The binder covers a surface of a DUF2087 domain-containing protein from Actinomycetes that is formed by helical segments, short stretches of strand and neighbouring loops. Alanines, prolines and aromatic rings lie there among arginines and aspartates. The binder is a nanobody, numbered sequentially along its chain rather than by an antibody scheme. All structures and binding outcomes here are computed predictions, with no measurements behind them.

Target sequence: MTRQALAGALADEGRRRVFAAVVLGAADPAEVAERAGLPPREVVTALRRLTDVGLLTDADGAYAVDEPRLRDLARTPRPTRPAEAPAETVLRTFVRDGVLVGLPAQRGRRRIVLEHIARRSFAPDTAYPERAVNDALRPWCASGGSDHVTLRRYLVDELLLTRDRGVYRRP

Starting binder: QVQLQESGGGLVQPGGSLRLSCAASGTIISFHWMGWYRQAPGKERELVASISKDDSTIYAESVEGRFTISRDNVKNTLYLQMNSLKPEDTAMYYCRDAGAPSWGQGTQVTVSS

Structure prediction before any mutation:
């Protein structure tokens, strides 16, 4: 599937409405027709077209967004490294030898970096007092591009750490 | 991927000492932290001590001054020297690279008279 085929599938307003209905939770064609405000025949044609291009999956008449495929397409095949996952590209850009160069401004990219830090700093399902969390995060901030308090706040905001009565856990 | 094996646990009297070992094989993937953790029956697993690649250390308050974490990079072995052991130190002890995919089987430390 190409980006041009994807763009072509969504160029039609009716197909966009059908896609949006599935995004919002409509699973069968009748539910999609109601939400999209389109005749059932048009909906069936649109669902087939969207499935054929790989935007939707069809599990026995239950439609859903093919999120892995969309995520793959959003990883622009820029010739930096063959077959590299988008997360590895972000990490190579923002993490050098276990130190942050900086945190990405875009939330999606920032979350990738935050997940990397959490997994390499904290054991899962383990209680940490705040002092231990701060100490574990300081080496990531050695370059001066971020501070560990900001980093801890982001980790909590993204639910990569949870906090209860001064005790932190990586879920 | 690193594989870790804990050893050195046992039964010891209060005030005694034990040295836990954690033999690592394979590629260590954590940039910053390897550590010792413990879980007593019916309690949550907790951090005991951790050491970074630059030898910075973190200790739980309950063990500070009594336990020492160290590493031998030639042998790829992490150690926990436990002195002045108390009954409340009784637990299953685990070593872990923070980035490891799973927990090991651990080594039991029992402090009882």
């Amino acid at each position: 599937m190409t980006r041009q085929a994807l763009a072509g599938a969504l160029a039609d307003e009716g197909r966009r409405r059908v896609f949006a209905a599935v995004v919002l939770g409509a699973a069968d064609p009748a539910e999609v027709a109601e939400r999209a405000g389109l005749p059932p025949r048009e909906v069936v044609t649109a669902l087939r077209r969207l499935t054929d291009v790989g935007l939707l999956t069809d599990a026995d008449g239950a439609y859903a967004v093919d999120e892995p495929r969309l995520r793959d397409l959003a990883r622009t095949p820029r010739p930096t490294r063959p077959a590299e996952a988008p997360a590895e590209t972000v990490l190579r850009t923002f993490v050098r030898d276990g130190v942050l160069v900086g945190l990405p401004a875009q939330r999606g990219r920032r979350r990738i970096v935050l997940e990397h830090i959490a997994r390499r700093s904290f054991a899962p399902d383990t209680a940490y007092p705040e002092r231990a969390v701060n100490d574990a995060l300081r080496p990531w901030c050695a370059s001066g591009g971020s501070d560990h308090v900001t980093l801890r706040r982001y980790l909590v905001d993204e639910l990569l750490l949870t906090r209860d009565r001064g005790v932190y856990r990586r879920p | 991927q690193v594989q870790l094996q804990e050893s050195g646990g046992g039964l010891v009297q209060p005030g005694g000492s034990l040295r836990l070992s954690c033999a690592a094989s394979g590629t260590i993937i954590s940039f910053h932290w390897m550590g010792w953790y413990r879980q007593a029956p019916g309690k949550e697993r907790e951090l005991v001590a951790s050491i970074s690649k630059d030898d910075s250390t973190i200790y739980a308050e309950s063990v500070e001054g009594r336990f020492t974490i160290s590493r031998d990079n030639v042998k790829n072995t992490l150690y926990l020297q436990m002195n002045s052991l108390k009954p409340e130190d009784t637990a299953m002890y685990y070593c872990r690279d923070a980035g490891a995919p799973s927990w090991g089987q651990g080594t039991q430390v029992t402090v009882s008279s």

In the starting model, CDR1 and CDR2 meet the target helix around Ala136 and the target loop at Gly98, while CDR3 runs along target Arg119 to Pro124. The nanobody framework covers the region around target Tyr128. This design is the first running best, and each round is built on and compared with the running best at that point.

Round 1 makes the change p.His32Phe in CDR1, where the histidine hydrogen-bonds to the backbone of target Gly98 and rests against Gly98, Pro139 and Trp140. The variant ranks about level, and the running best stays. Phenylalanine loses the hydrogen bond and trades target Pro139 for Arg120, so the new packing may offset what is lost.

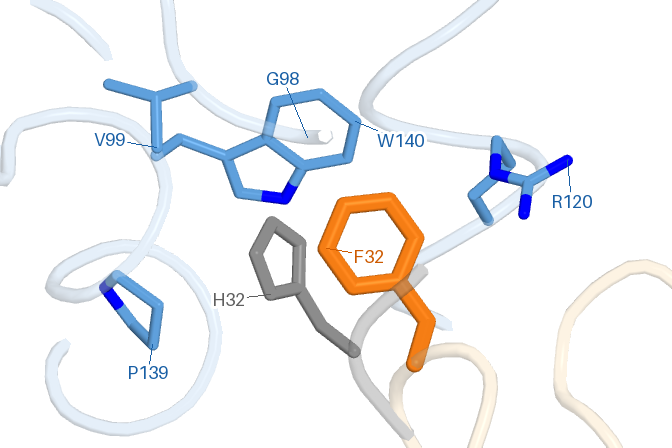
The change p.His32Phe, with the old side chain in gray, the new one in orange, and target residues including Gly98, Arg120 and Trp140 in blue. Throughout, dashed lines are the polar contacts of just the one model drawn; the text goes by what most predictions agree on, which may be fewer bonds.

Round 2 tests p.Ile58Asn in CDR2. The isoleucine lies against Ala132, Asp135 and Ala136 of the target helix. The variant is predicted to bind far more weakly and is dropped. No reliable bound arrangement emerges, but a polar amide is plausibly a poor partner for the alanine methyl groups.

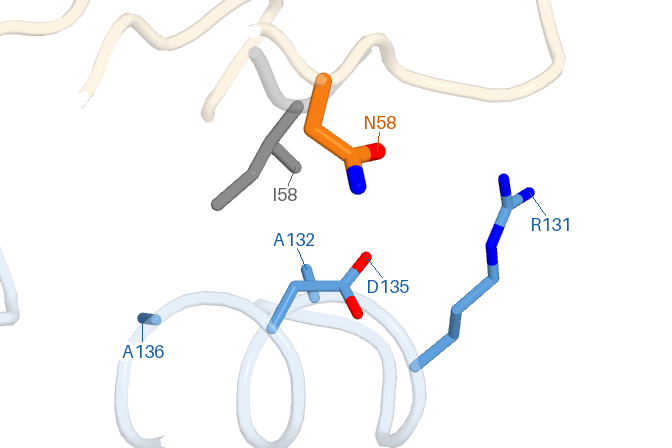
The p.Ile58Asn variant laid onto the earlier pose, beside target Ala132, Asp135 and Ala136.

Round 3 introduces p.Lys53Arg at a CDR2 lysine that hydrogen-bonds to the backbone of target Asp97. The change is predicted to be harmless but brings no gain, and it is not kept. Arginine makes the same bond, suggesting that either long, positive side chain can serve.

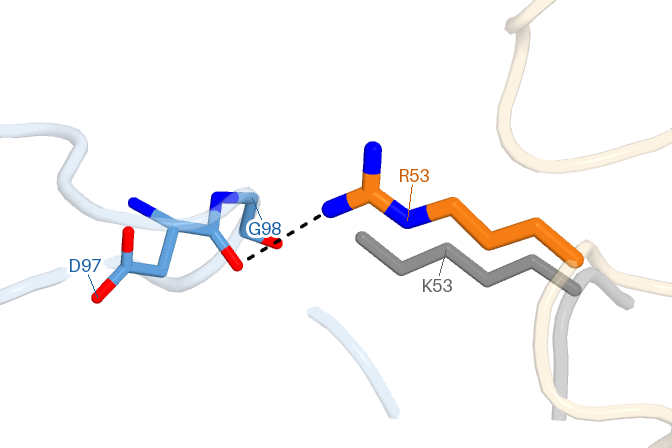
The change p.Lys53Arg beside target Asp97 and Gly98.

Round 4 combines p.Ile29Val and p.Phe31Leu in CDR1. Binder Ile29 has no persistent contact with the target, whereas Phe31 leans on target Gly98 and Arg120. The pair comes out ahead in the prediction and becomes the running best. Neither new residue stays in touch with the target, so the contacts do not explain the gain, and neither change can be credited alone.

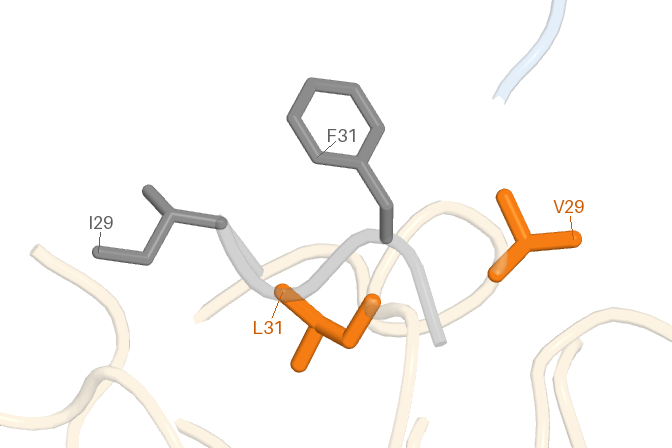
The changes p.Ile29Val and p.Phe31Leu, with the old binder laid onto the new pose and no target residue close enough to draw.

Round 5 pairs p.Trp33Asp in CDR1 with p.Gly99Tyr in CDR3. The tryptophan sits against target Ser121, Ala136 and Pro139 and hydrogen-bonds to the Ala136 backbone, while the glycine shares a backbone hydrogen bond with target Arg119. The variant ranks far lower and is discarded. It cannot be placed on the target with confidence. A charge in a largely nonpolar site and crowding at the former glycine are both possible causes.

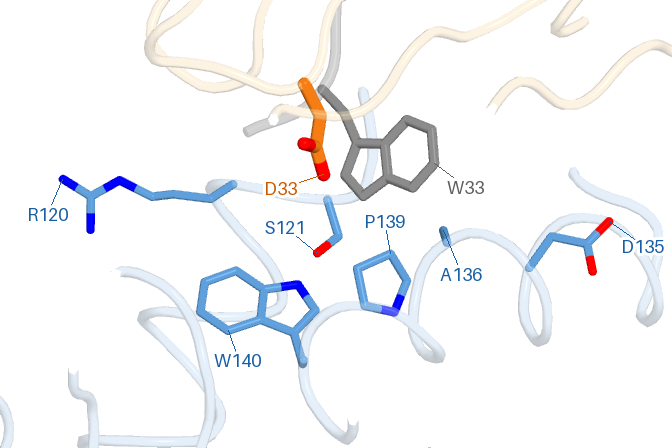
The change p.Trp33Asp, with the variant laid onto the earlier pose near target Ser121, Ala136 and Pro139.

Round 6 applies p.Met34Ile to a CDR1 residue with no lasting target contact. The design is predicted to bind more tightly and is carried forward. Isoleucine makes no lasting contact either. This position usually points into the nanobody core, so better support for CDR1 is conceivable, although the contacts offer no evidence for it.

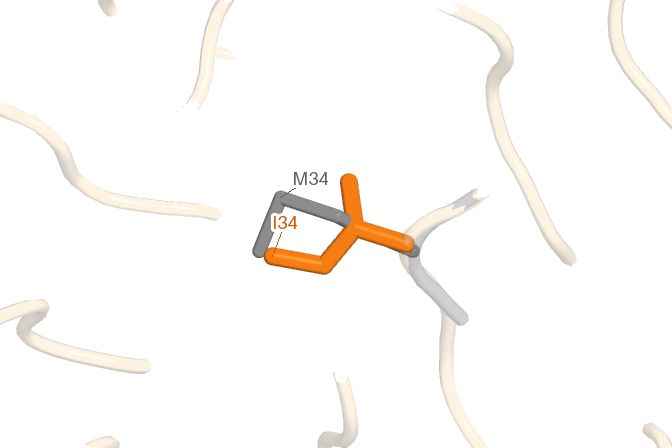
The change p.Met34Ile, with no target residue near enough to show.

Round 7 alters CDR3 with p.Arg96Gly and p.Gly99Arg. Binder Arg96 rests on target Pro124, and binder Gly99 bonds to the backbone of target Arg119. The pair falls far behind in the prediction and is set aside. The binder takes a different pose, in which its Gly96 has no regular partner and its Arg99 lies against target Gly98, Pro139 and Trp140, hydrogen-bonding to the backbones of Gly98 and Pro139. These contacts apparently fail to replace the original fit, and either change could be responsible.

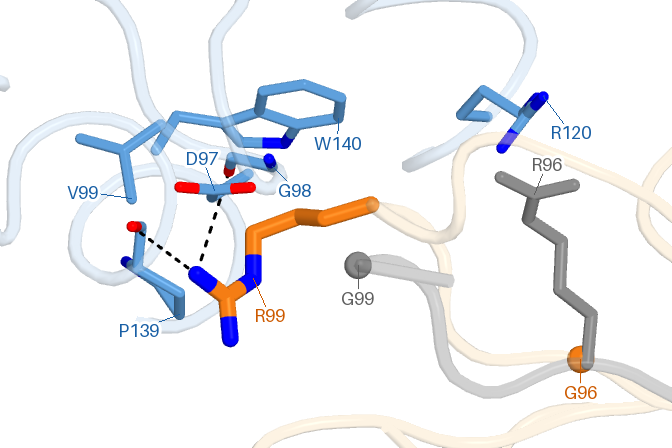
The changes p.Arg96Gly and p.Gly99Arg, with the old binder laid onto the new pose and target Gly98, Pro139 and Trp140 drawn.

Round 8 makes p.Ile58Asn on the updated running best, whose isoleucine still covers target Ala132, Asp135 and Ala136. The change is expected to hurt greatly and is rejected. Asparagine keeps only the Ala132 contact. Binder His32 gains contact with target Pro139, but binder Trp33 loses target Ser121, Pro139 and its hydrogen bond to Ala136. The isoleucine therefore seems to help seat the tryptophan as well as cover the helix.

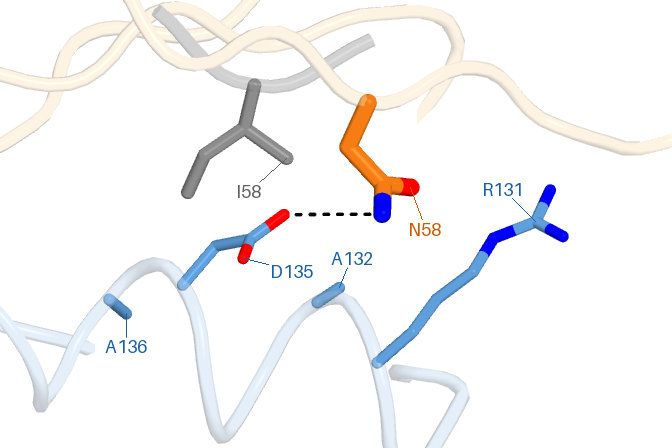
The change p.Ile58Asn with target Arg131, Ala132, Asp135 and Ala136.

Round 9 joins p.His32Phe and p.Trp33Asn in CDR1. The histidine now touches target Gly98, Arg120 and Trp140, and the tryptophan spans target Ser121, Ala136 and Pro139. Predicted binding is much weaker, so the running best stands. Phenylalanine retains only target Trp140, and asparagine just grazes Ala136. Binder Ile58 loses target Ala136, and binder Arg96 slips from target Pro124 to Ala123. Because p.His32Phe alone is neutral in the starting design, losing the tryptophan is the likelier cause.

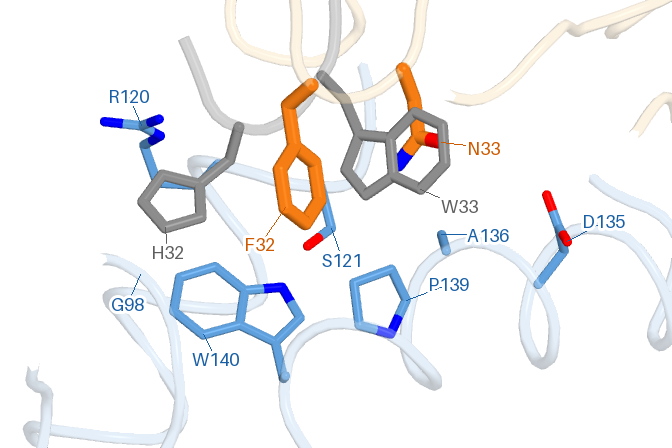
The changes p.His32Phe and p.Trp33Asn among target Gly98, Ser121, Ala136, Pro139 and Trp140.

Round 10 brings p.Ala98Pro to CDR3, where the alanine currently contacts target Ser121 and Phe122. The variant ranks higher and takes over as the running best. Proline keeps those partners, adds target Arg120 and forms a backbone hydrogen bond to target Arg170. Its ring probably supplies extra packing surface while holding the loop in a suitable shape.

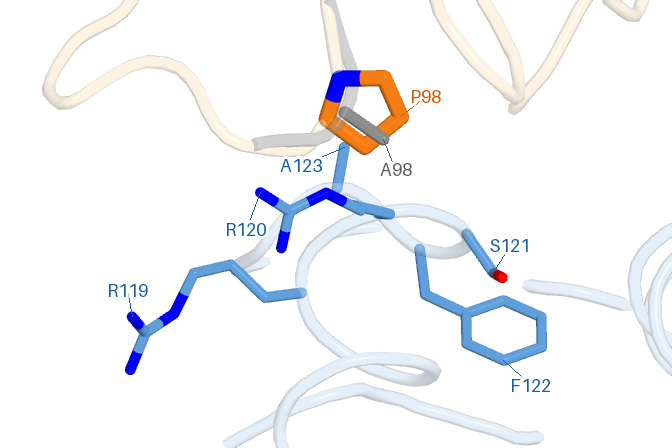
The change p.Ala98Pro beside target Arg120, Ser121 and Phe122.

Round 11 tests p.Arg96Tyr, replacing the CDR3 arginine that lies on target Pro124. The change is predicted to be very harmful and is not adopted. Tyrosine still touches Pro124 and adds target Ala123, so lost packing does not account for the result. The arginine's charge or flexibility may matter in ways the contacts do not reveal.

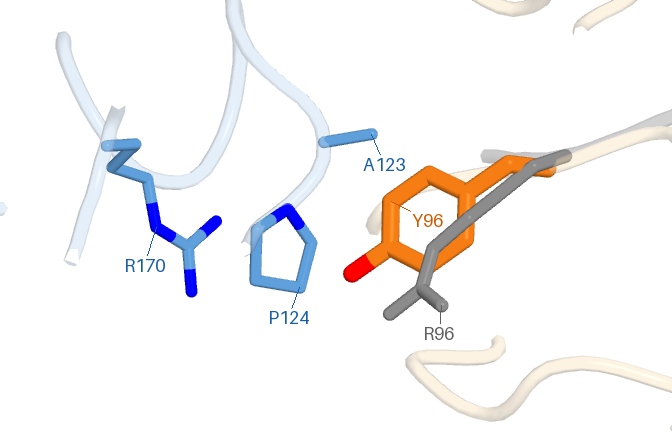
The change p.Arg96Tyr with target Ala123, Pro124 and Arg170.

Round 12 makes p.Gly99Glu at the CDR3 glycine whose backbone pairs with that of target Arg119. The prediction is essentially unchanged, and glycine stays. Glutamate lies against target Arg119 and Arg120 and forms salt bridges with them, but the backbone hydrogen bond disappears. The charge pairing may only repay that loss and the cost of stripping water from the charged groups.

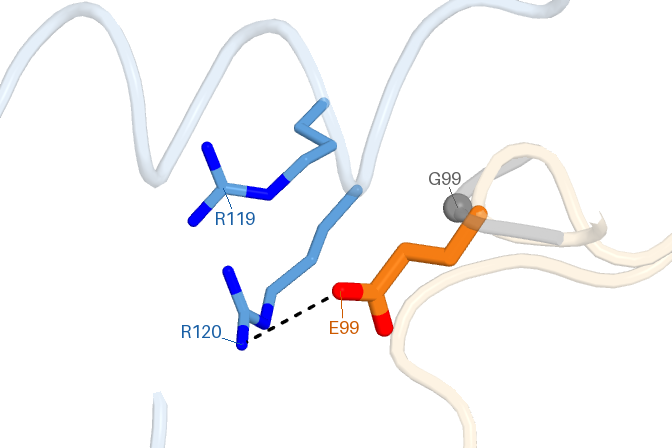
The change p.Gly99Glu next to target Arg119 and Arg120.

Round 13 introduces p.Arg96Asn at the CDR3 position in contact with target Pro124. This variant comes out behind in the prediction and is dropped. Asparagine merely brushes target Ala123 and is probably too short to reach Pro124. Reach cannot be the whole explanation, since tyrosine does touch the proline and fares worse.

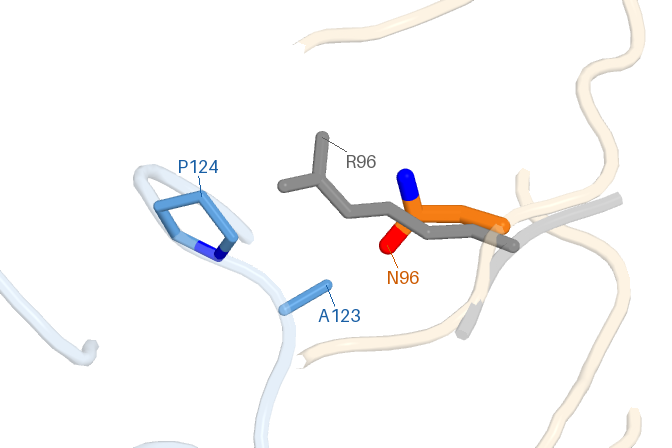
The change p.Arg96Asn near target Ala123 and Pro124.

Round 14 combines p.Ile58Leu and p.Tyr59Arg in CDR2. The isoleucine contacts target Ala132, Asp135 and Ala136, while the tyrosine has no consistent target partner. The pair ranks lower and is not retained. Leucine holds Asp135 and Ala136 but loses Ala132, and the arginine finds no consistent partner. Leucine's different branching may fit the helix less well, though an effect of the arginine cannot be excluded.

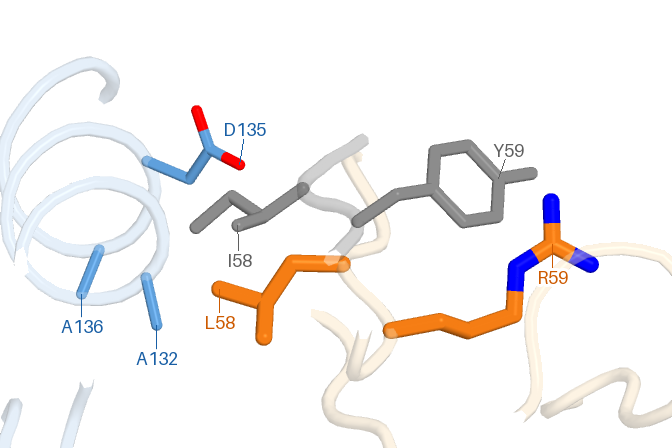
The changes p.Ile58Leu and p.Tyr59Arg with target Ala132, Asp135 and Ala136.

Round 15 applies p.Trp33Tyr to the CDR1 tryptophan that bridges target Ser121, Ala136 and Pro139. The design is predicted to bind much more weakly, and tryptophan remains. Tyrosine preserves the packing and hydrogen bond at Ala136 but misses Ser121 and Pro139, and binder His32 loses its hydrogen bond to target Gly98. The site appears to need the breadth of the indole, beyond simply an aromatic ring with a donor.

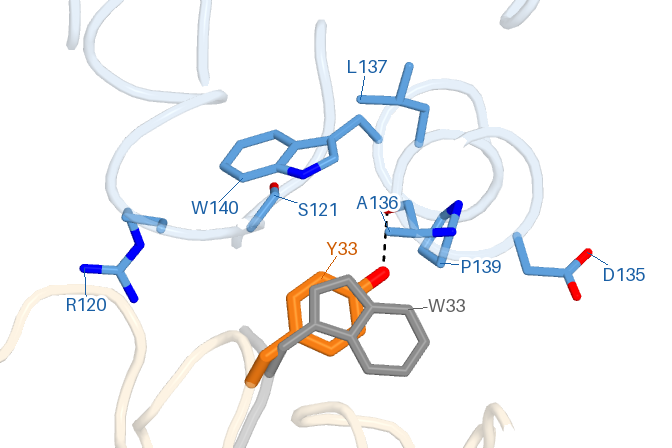
The change p.Trp33Tyr among target Ser121, Ala136, Pro139 and Trp140.

Round 16 couples p.Trp33Glu in CDR1 with p.Pro98Trp in CDR3. Binder Trp33 engages target Ser121, Ala136 and Pro139, and binder Pro98 fits against target Arg120 to Phe122 and bonds to Arg170. Together the changes are expected to hurt severely, and neither is kept. The model yields no dependable pose. Replacing the indole with a carboxylate and the compact proline with a bulky residue could each spoil the fit.

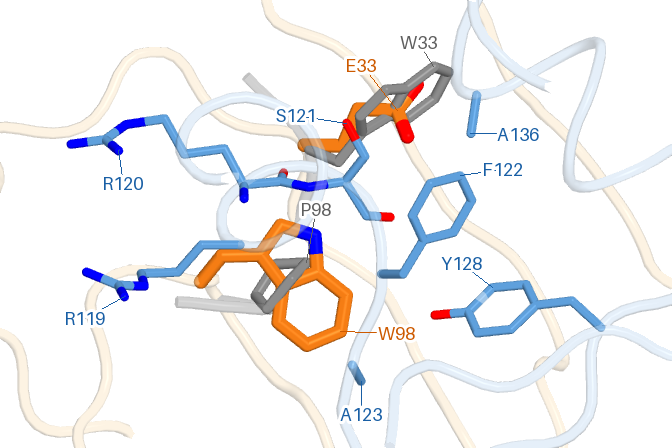
The p.Trp33Glu and p.Pro98Trp variant laid onto the earlier pose, with target Arg120, Ser121, Phe122 and Ala136.

Round 17 tests p.Ile58Ser where CDR2 meets target Ala132, Asp135 and Ala136. The variant ranks far below the running best, which stays. Serine touches and hydrogen-bonds to Asp135 but leaves the alanines. Binder Trp33 loses its bond to target Ala136, binder Tyr37 moves off target Ala123, and binder Arg96 slides off target Pro124. A new polar bond seems a poor exchange for nonpolar bulk that steadies the wider interface.

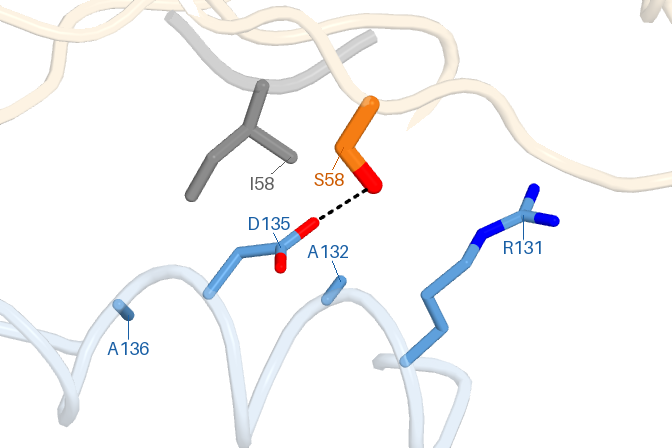
The change p.Ile58Ser beside target Ala132, Asp135 and Ala136.

Round 18 makes p.Trp33Thr, removing the CDR1 indole from target Ser121, Ala136 and Pro139. The prediction puts the variant far behind, and it is discarded. Threonine keeps no stable hold on the target, and the pose shifts. Binder Tyr37 and Leu47 gain contacts with target Tyr128 and Ala127, respectively, while binder Ile58 loses target Ala136 and binder Arg96 loses target Pro124. The tryptophan thus likely helps set the position of the whole binder.

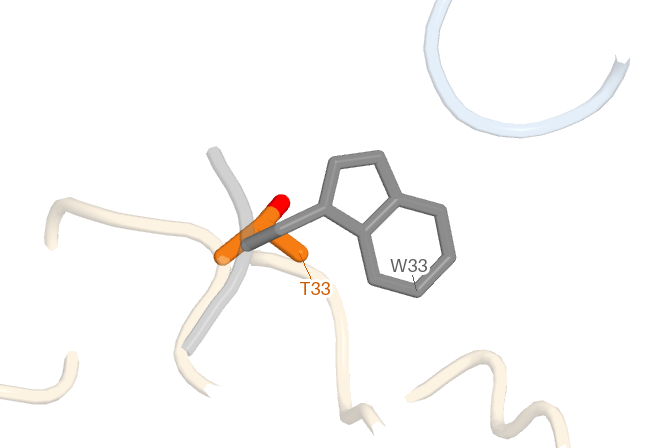
The change p.Trp33Thr, with the old binder laid onto the new pose and no target residue within drawing range.

The overall best is the design from round 10, carrying p.Ile29Val, p.Phe31Leu, p.Met34Ile and p.Ala98Pro. It is predicted to bind far more tightly than the starting design, and its interface is modelled with confidence.

Final binder: QVQLQESGGGLVQPGGSLRLSCAASGTIVSLHWIGWYRQAPGKERELVASISKDDSTIYAESVEGRFTISRDNVKNTLYLQMNSLKPEDTAMYYCRDPGAPSWGQGTQVTVSS

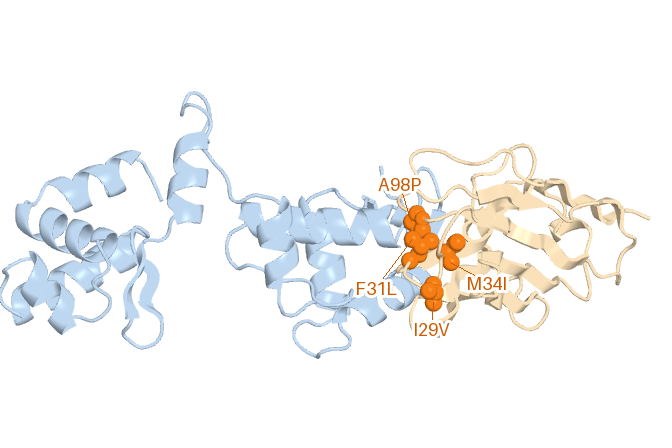
The whole final complex, with the target in pale blue, the binder in pale orange and the side chains that differ from the start as orange spheres.

Against this target, the predictions favor a binder anchored by the broad indole of Trp33, across target Ser121, Ala136 and Pro139, and by the branched, nonpolar Ile58, over target Ala132 and Ala136. In CDR3 they favor a compact, rigid Pro98 against target Arg120 to Phe122, and arginine over tyrosine or asparagine at position 96, beside target Pro124. They also favor binder Ile34 and the pairing of Val29 with Leu31, for reasons the contacts leave open.

The favored design keeps its framework contacts, although no round tests them. Binder Tyr37, Leu47 and Trp103 cover the patch around target Ala123 and Tyr128, and binder Glu44 and Glu64 form salt bridges with target Arg169 and Arg131, respectively. Binder Phe32, Arg53 and Glu99 are each tolerated without predicted benefit. What the predictions disfavor most is a smaller or charged residue at binder position 33, a small polar one at 58, and the loss of Arg96, even where the replacement makes a new contact of its own.